User: The target is the acetolactate synthase small subunit from Anaeromyxobacter.

Target sequence: MVEKIEQLPSGNIHTLSLLVENKPAVLQRIAGLFARRGYNIESLAVGPTERPEYSRMTVVVRLTQRPVEQAIRQLQKLIPVIEVKELSPNDKIERELVLIKIKTPEKNHAELRAIADTYEAQIVDVSPDALMIEATGTAAKLDALEERLAVFGITELCRSGAIALERGFKTLAPPHLKEG

Starting minibinder: RRSRRRRALVFRLIALAARLAYRPGFSAFYRAKNGSFMLSYGNRQLTFSGDDLDDDAYDKAERFVEAVLR

Predicted starting complex, target first:
Amino acid sequence: MVEKIEQLPSGNIHTLSLLVENKPAVLQRIAGLFARRGYNIESLAVGPTERPEYSRMTVVVRLTQRPVEQAIRQLQKLIPVIEVKELSPNDKIERELVLIKIKTPEKNHAELRAIADTYEAQIVDVSPDALMIEATGTAAKLDALEERLAVFGITELCRSGAIALERGFKTLAPPHLKEG
Amino acid sequence: RRSRRRRALVFRLIALAARLAYRPGFSAFYRAKNGSFMLSYGNRQLTFSGDDLDDDAYDKAERFVEAVLR
């Protein structure tokens, strides 16, 4: 019985980077498309870019029956969407952020500081009975940190969706701006 | 179970957050694996995780958005 071989029927996790106009309802239209088409969103992050007119969305989706190219074409038809690109696993830098609150007596603080140092994490708040730890990194790094800290009593945890950029010199350039 | 209801809630929260998406300094994220949802604008932040992502979360998020838009 080879149960471990059947891990994921889809197996297809895709990271999409979208450059969108900062206009009312743009995010709602994108979310509506995903909902109507039944796309499974594993994570989503949206925020500002180097240009105030645009926002970047990083969407990690799982697709089982449809090629990712179909999702890209559908997103490209939305007028506020300037550009959509799938970032391949070997051509991207992808990072997450986590904040972890631990309720623990002060005697444990030295050990927690040592763990934070090992993972290049930061202690960002200290109180008599609690610490808050901030970390960034790959999903694997943050998963390991969370496991290491679990024995101390994690009381709150918030972890972002992934953000990602393509490696190298290429950018998601707005279509109208190359030349003034 | 709650997976379908949670997905519908997440899309409603995303739609609510979209009212802020045209403003500088806005960001948001969602992570399905641990149910994390966050809205940030300026130095204000609202965060939910795990089982905190429930029907009451929408009301809190709506008040956050209204306060920012005021």

Reply: All structures and binding effects here are computed predictions, not measurements.

User: True or false: replacing the binder's Ala18 to Tyr and Ser27 to Ala changes predicted binding very little.

Reply: False; predicted binding deteriorates sharply. Ala18, in the binder's first helix, rests against target Leu27 and Gln28, while Ser27, in its first strand, only grazes the target. The variant cannot be placed reliably. Tyrosine may be too bulky here, but either replacement could be responsible. The starting sequence remains the working design.

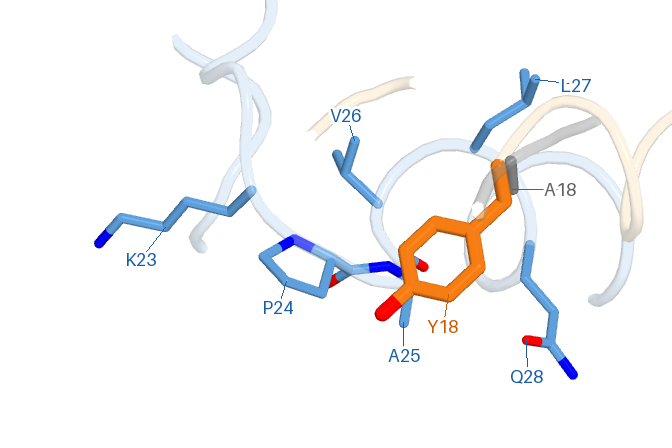
Ala18 to Tyr, overlaid on the earlier pose near target Leu27 and Gln28, with the old side chain gray, the new one orange and target residues blue. Here and below, any dashes link polar atoms that lie close in one sampled model; a bond that most other predictions lack is treated as absent in the text.

User: Weaker or stronger in prediction: the binder with Phe11 to Trp and Ala28 to Ser?

Reply: Much weaker, as modelled, so neither is kept. Binder Phe11 sits among target Ala31, Phe34, Ala35 and Ile41, and binder Ala28 pairs backbone to backbone with target Val46. No dependable arrangement emerges for the variant. Perhaps tryptophan overfills that hydrophobic patch, though serine could also contribute.

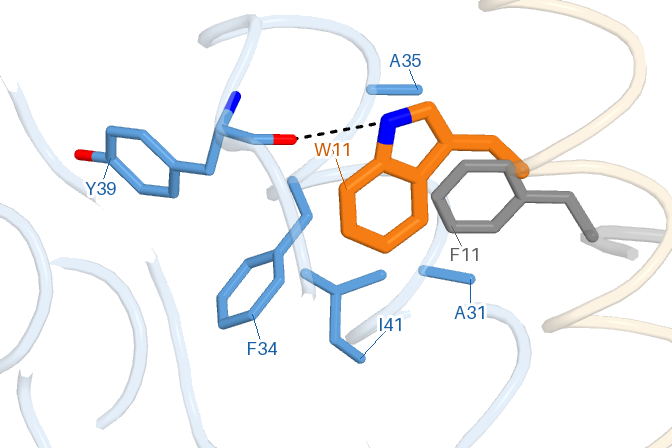
Phe11 to Trp beside target Ala31, Phe34, Ala35 and Ile41.

User: How does predicted binding shift, if at all, with Arg7 to Asn and Ser36 to Thr?

Reply: It is predicted to shift upward, and both enter the working design. The binder's helical Arg7 had a hydrogen bond to target Asn40, and its second-strand Ser36 had one to the backbone of target Arg159. Both give way to faint contacts, which doesn't explain the gain. Elsewhere, binder Phe26 now meets target Leu27, which may help.

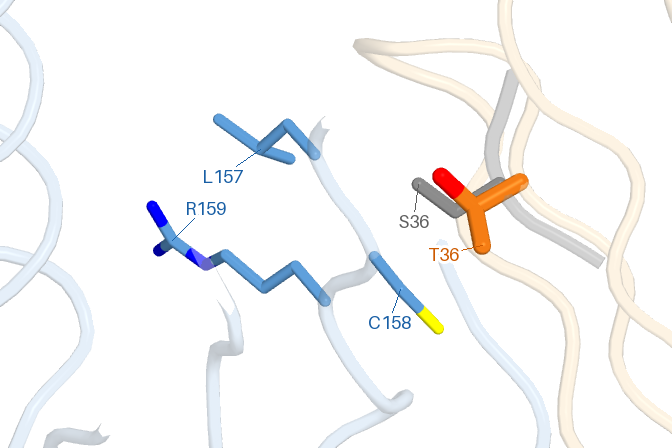
Ser36 to Thr next to target Leu157, Cys158 and Arg159.

User: Is the version with Ala18 to Val, Ala21 to Leu and Arg31 to Asp expected to bind better than the working design?

Reply: No, it's predicted to be a poorer binder and is dropped. The two alanines only brush the target, but binder Arg31 forms a salt bridge with target Glu96. Aspartate might repel that glutamate, although the variant's placement is uncertain and the other replacements may matter.

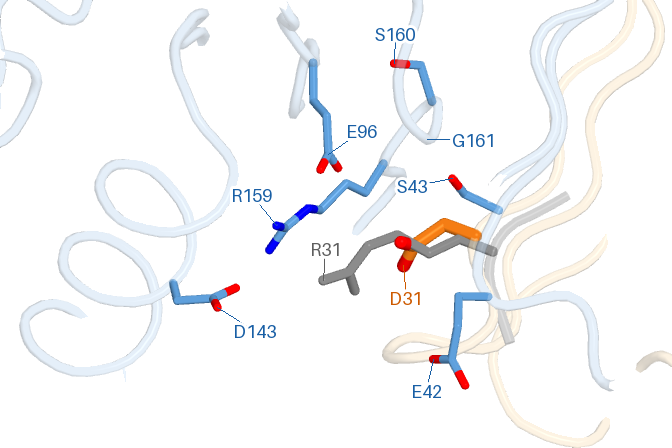
Arg31 to Asp near target Glu96, Arg159 and Ser160.

User: Following Ala17 to Asp and Arg31 to Thr, how does predicted binding compare with the working design?

Reply: It is computed to be far worse, so both are discarded. Binder Ala17 lies at the fringe of target Leu27, where a charge may be unwelcome, and threonine cannot reproduce the salt bridge to target Glu96. Without a trustworthy model of the complex, both explanations are inferences.

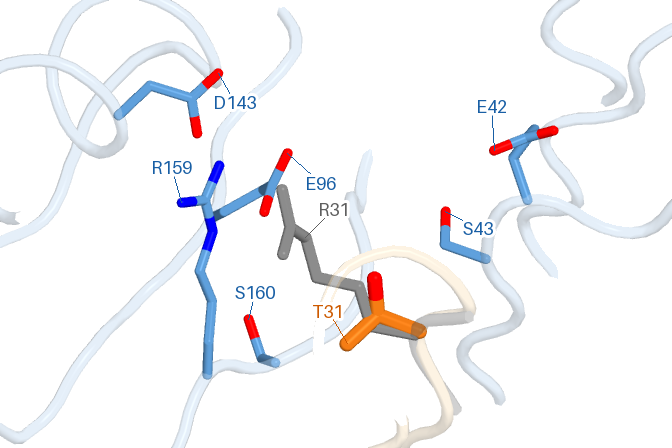
Arg31 to Thr with target Ser43, Glu96 and Arg159.

User: Is Ile14 to Gln with Phe26 to Trp a favourable change for predicted binding?

Reply: No, it is predicted to be strongly unfavourable, and the working design stands. Binder Ile14 contacts target Leu27 and Ala31, while the binder's loop residue Phe26 covers target Leu27 and Val46. The variant has no clear docking position. A polar amide or a larger ring could each disturb this nonpolar cluster.

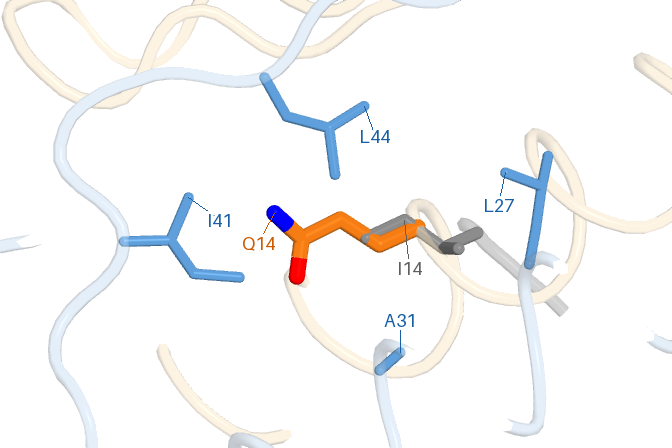
Ile14 to Gln, overlaid on the earlier pose among target Leu27, Ala31, Ile41 and Leu44.

User: True or false: Ala21 to Pro, Tyr22 to Ile and Phe26 to Tyr together change predicted binding very little.

Reply: False; predicted binding deteriorates, and none is retained. In this binder loop, Pro21 makes no lasting contact, Ile22 keeps target Asn22 but loses Pro24, and Tyr26 only skims target Leu27 and Val46. The looser loop plausibly accounts for the decline, though helix contacts also rearrange.

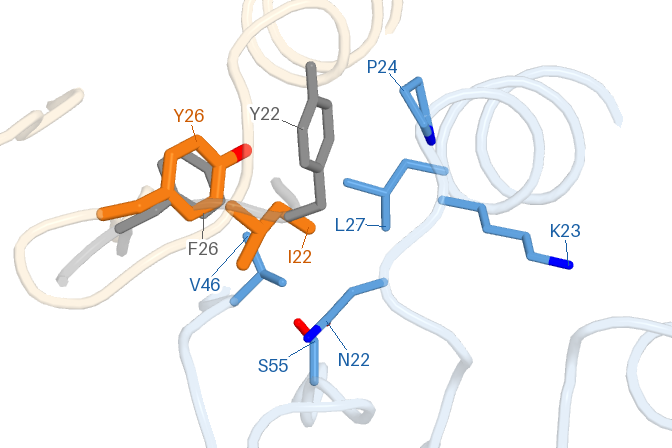
Tyr22 to Ile and Phe26 to Tyr near target Asn22, Pro24, Leu27 and Val46.

User: Weaker or stronger in prediction: the binder with Ala28 to Leu?

Reply: Stronger, as modelled, and it joins the working design. The backbone hydrogen bond to target Val46 persists, and leucine adds side-chain contact with that valine. Binder Ile14 also reaches target Leu44. This round isolates one replacement, so leucine earns the credit, probably by burying more hydrophobic surface beside the paired strands.

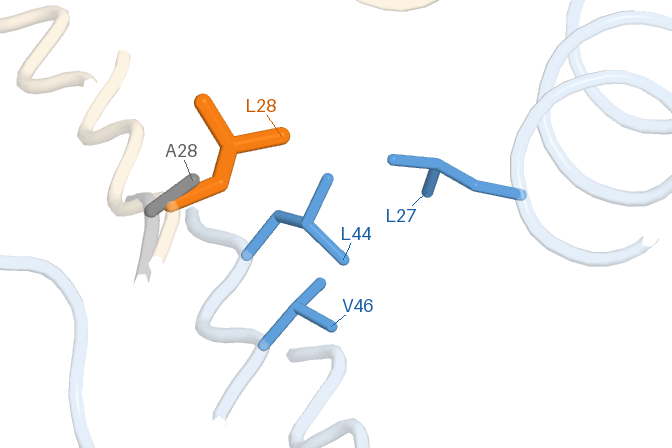
Ala28 to Leu beside target Leu27, Leu44 and Val46.

User: How does predicted binding shift with Phe29 to Tyr and Tyr30 to Thr?

Reply: It shifts steeply downward in the prediction, so neither stays. Binder position 29 keeps target Ala45 and Ser160 but loses Gly161 and Ile163. Binder Thr30 preserves the backbone bond to target Leu44 and leans on that residue, but gives up target Ile41. Strand pairing apparently needs support from well-fitting side chains.

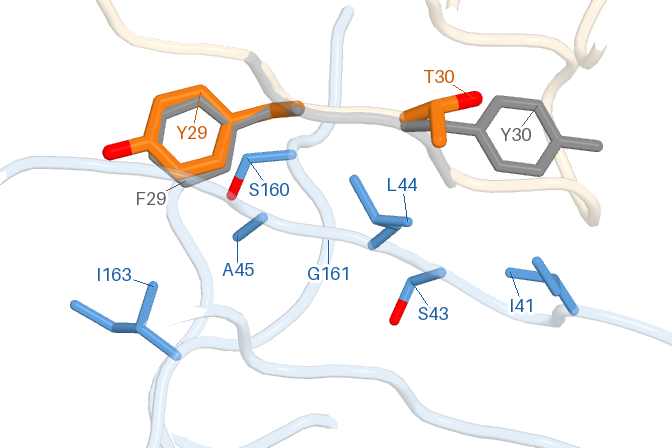
Phe29 to Tyr and Tyr30 to Thr with target Ile41, Leu44, Ala45 and Ile163.

User: Is the version with Asn7 to His, Phe11 to Tyr and Leu28 to Glu expected to be a better binder?

Reply: No, it's predicted to be a much poorer one and is set aside. Binder Asn7 made little contact, but Phe11 and Leu28 both covered nonpolar target surface. Burying a hydroxyl or a charge there could be costly, though the variant's geometry is too uncertain to confirm it.

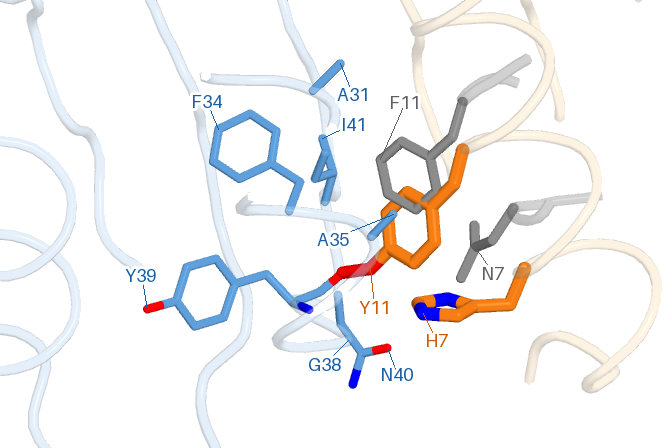
Phe11 to Tyr and Asn7 to His near target Phe34, Ala35, Asn40 and Ile41.

User: Following Thr36 to Ser and Thr47 to Val, how does the binder compare?

Reply: It is predicted to bind comparably, so the working design keeps both threonines. In this comparison, either residue at binder position 36 hydrogen-bonds to the backbone of target Arg159. Val47, in the binder's third strand, sits more snugly against target Cys158, without evident benefit.

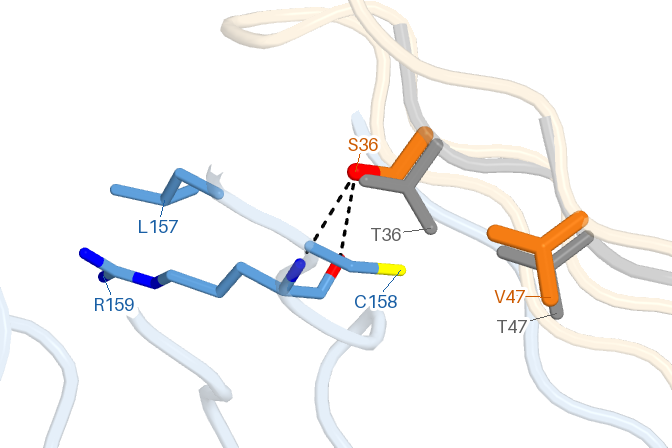
Thr36 to Ser and Thr47 to Val beside target Cys158 and Arg159.

User: Is Ala21 to Met with Ser49 to Val favourable for predicted binding?

Reply: Yes, the prediction is favourable, and both carry forward. Binder Ala21 scarcely reached target Leu27, whereas methionine lies against both Val26 and Leu27 of that helix. Binder Val49 loses serine's hydrogen bond to the backbone of target Leu157. The added hydrophobic contact may outweigh that loss, but neither replacement is tested alone.

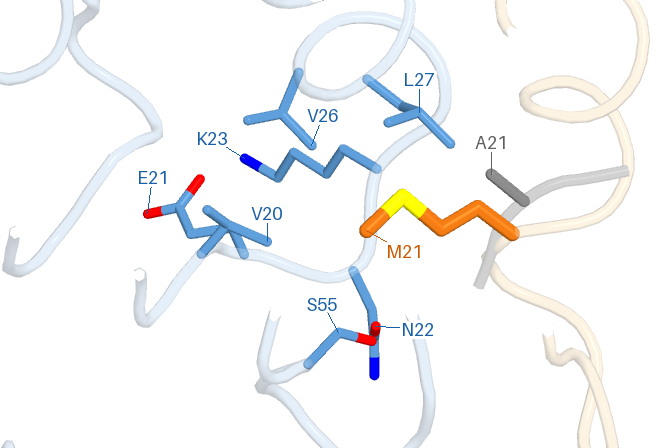
Ala21 to Met near target Asn22, Lys23, Val26 and Leu27.

User: True or false: Ala18 to Glu, Phe26 to Leu and Ser27 to Thr change predicted binding very little.

Reply: False; predicted binding deteriorates, leaving the working design unchanged. Binder Glu18 gains hydrogen bonds to the target backbone from Ala25 to Gln28. However, binder Leu26 loses phenylalanine's hold on target Leu27 and Val46, binder Met21 leaves target Val26, and binder Thr27 remains peripheral. The new bonds may not repay the lost packing and the cost of stripping water from glutamate.

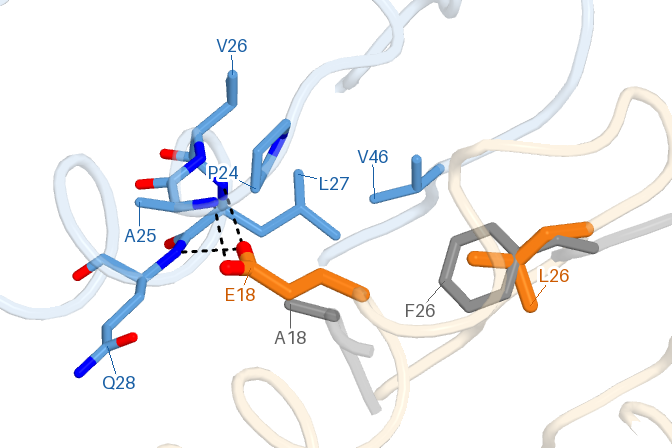
Ala18 to Glu and Phe26 to Leu with target Pro24 through Gln28, and Val46.

User: Weaker or stronger in prediction: the binder with Phe11 to Leu and Arg31 to Asn?

Reply: Stronger, as computed, and both are adopted. Binder Leu11 still covers target Phe34 and Ala35. Binder Asn31 trades the salt bridge with target Glu96 for a hydrogen bond, adds another to the backbone of target Ser160, and removes a positive charge beside target Arg159. Binder Asn7 also bonds to the backbone of target Tyr39 and Ile41. Relieved repulsion and a better-seated helix could both contribute.

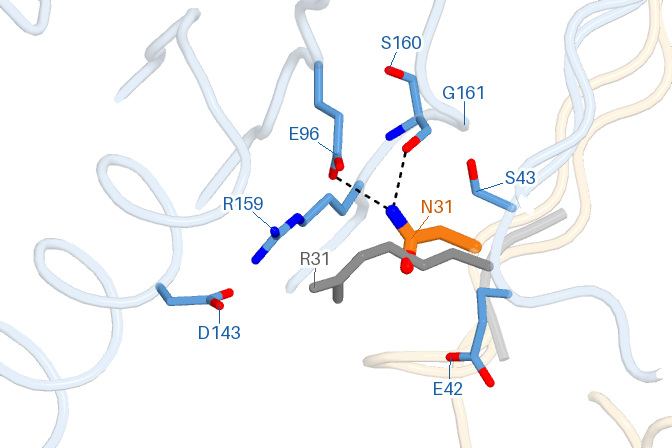
Arg31 to Asn among target Glu96, Arg159 and Ser160.

User: How does predicted binding shift with Ala18 to Gly, Tyr22 to Gly and Phe29 to His?

Reply: It is predicted to shift upward, and all three enter the working design. Binder His29 keeps the ring contacts with target Ala45 and Ser160 and adds a hydrogen bond to the backbone of target Gly161. Binder Gly18 makes less contact than alanine, and position 22 remains marginal. Binder Ile14, Lys33 and Met38 gain contacts too. Histidine's bond is a plausible contributor, but its effect isn't isolated.

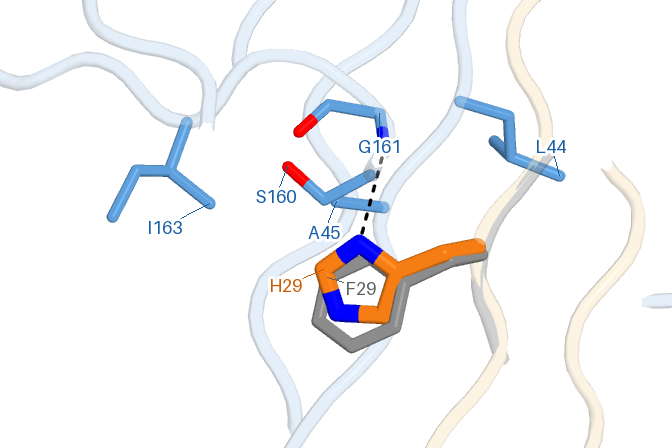
Phe29 to His beside target Ala45, Ser160 and Gly161.

User: Is the version with Ser3 to Arg and Asp55 to Glu expected to be a better binder?

Reply: No, the two are predicted to be on par, so neither replacement is kept. Binder Ser3 had no stable contact, while Arg3 forms a salt bridge with target Glu42, perhaps too exposed to water to add much. Position 55, in the binder's second helix, stays disengaged.

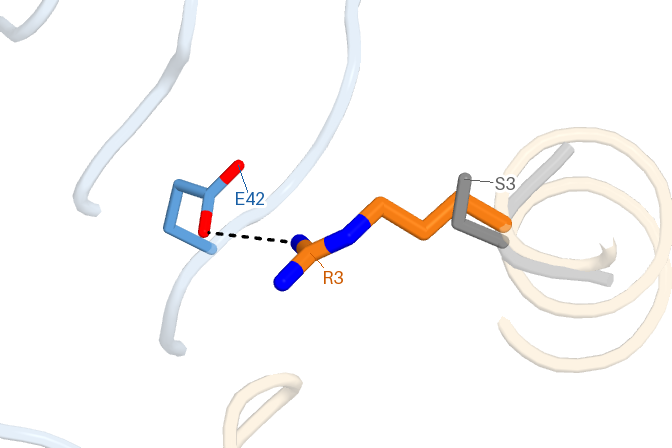
Ser3 to Arg with target Glu42.

User: Following Ser3 to Arg and Thr47 to Ile, how does the binder compare?

Reply: It is expected to bind comparably, and the working design stays. Here binder Arg3 finds no lasting partner, suggesting its salt bridge is unreliable. Binder Ile47 presses more closely on target Cys158 than threonine, but binder Ile14 loses target Ala31 and binder Phe26 loses target Leu27, possibly offsetting any gain.

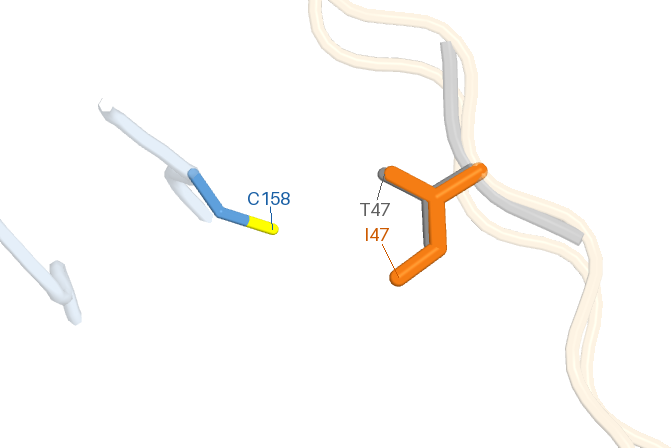
Thr47 to Ile next to target Cys158.

User: Which design is best overall?

Reply: The working design, which is predicted to bind far better than the start. It carries Arg7 to Asn, Phe11 to Leu, Ala18 to Gly, Ala21 to Met, Tyr22 to Gly, Ala28 to Leu, Phe29 to His, Arg31 to Asn, Ser36 to Thr and Ser49 to Val.

Final sequence: RRSRRRNALVLRLIALAGRLMGRPGFSLHYNAKNGTFMLSYGNRQLTFVGDDLDDDAYDKAERFVEAVLR

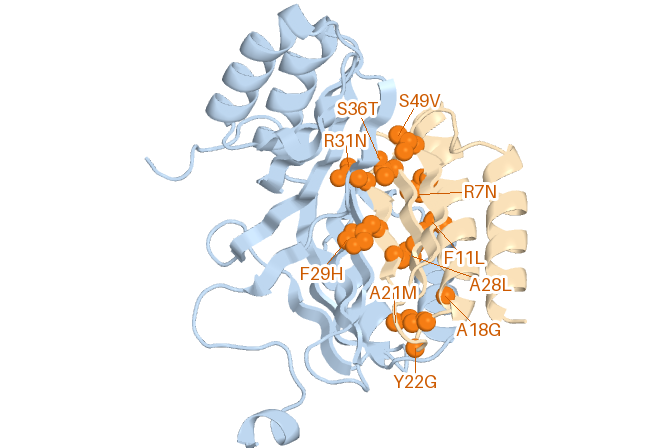
The whole final complex, with the target pale blue, the binder pale orange and side chains that differ from the start as orange spheres.

User: What does this target want from a binder?

Reply: The predictions favour backbone pairing of binder positions 28, 30 and 32 with target Val46, Leu44 and Glu42, flanked by hydrophobic side chains. Binder Leu28 against target Val46 is the one individually supported gain. Binder Leu11, Ile14, Met21, Phe26 and Tyr30 cover the nonpolar surface around target Val26, Leu27, Phe34 and Ile41.

Near target Glu96 and Arg159 to Gly161, they favour polar hydrogen-bonding residues such as binder His29, Asn31 and Thr36. Binder Asn7 similarly engages the target backbone at Tyr39 and Ile41.

The cautions are tentative because they come from combined replacements. In the binder, the predictions argue against rings larger than phenylalanine at 11, anything larger than alanine at 18, polar side chains at 14 or 28, aspartate or threonine at 31, and replacing Phe26 or Tyr30. Extra contacts from positions 3 and 47 bring no clear predicted benefit.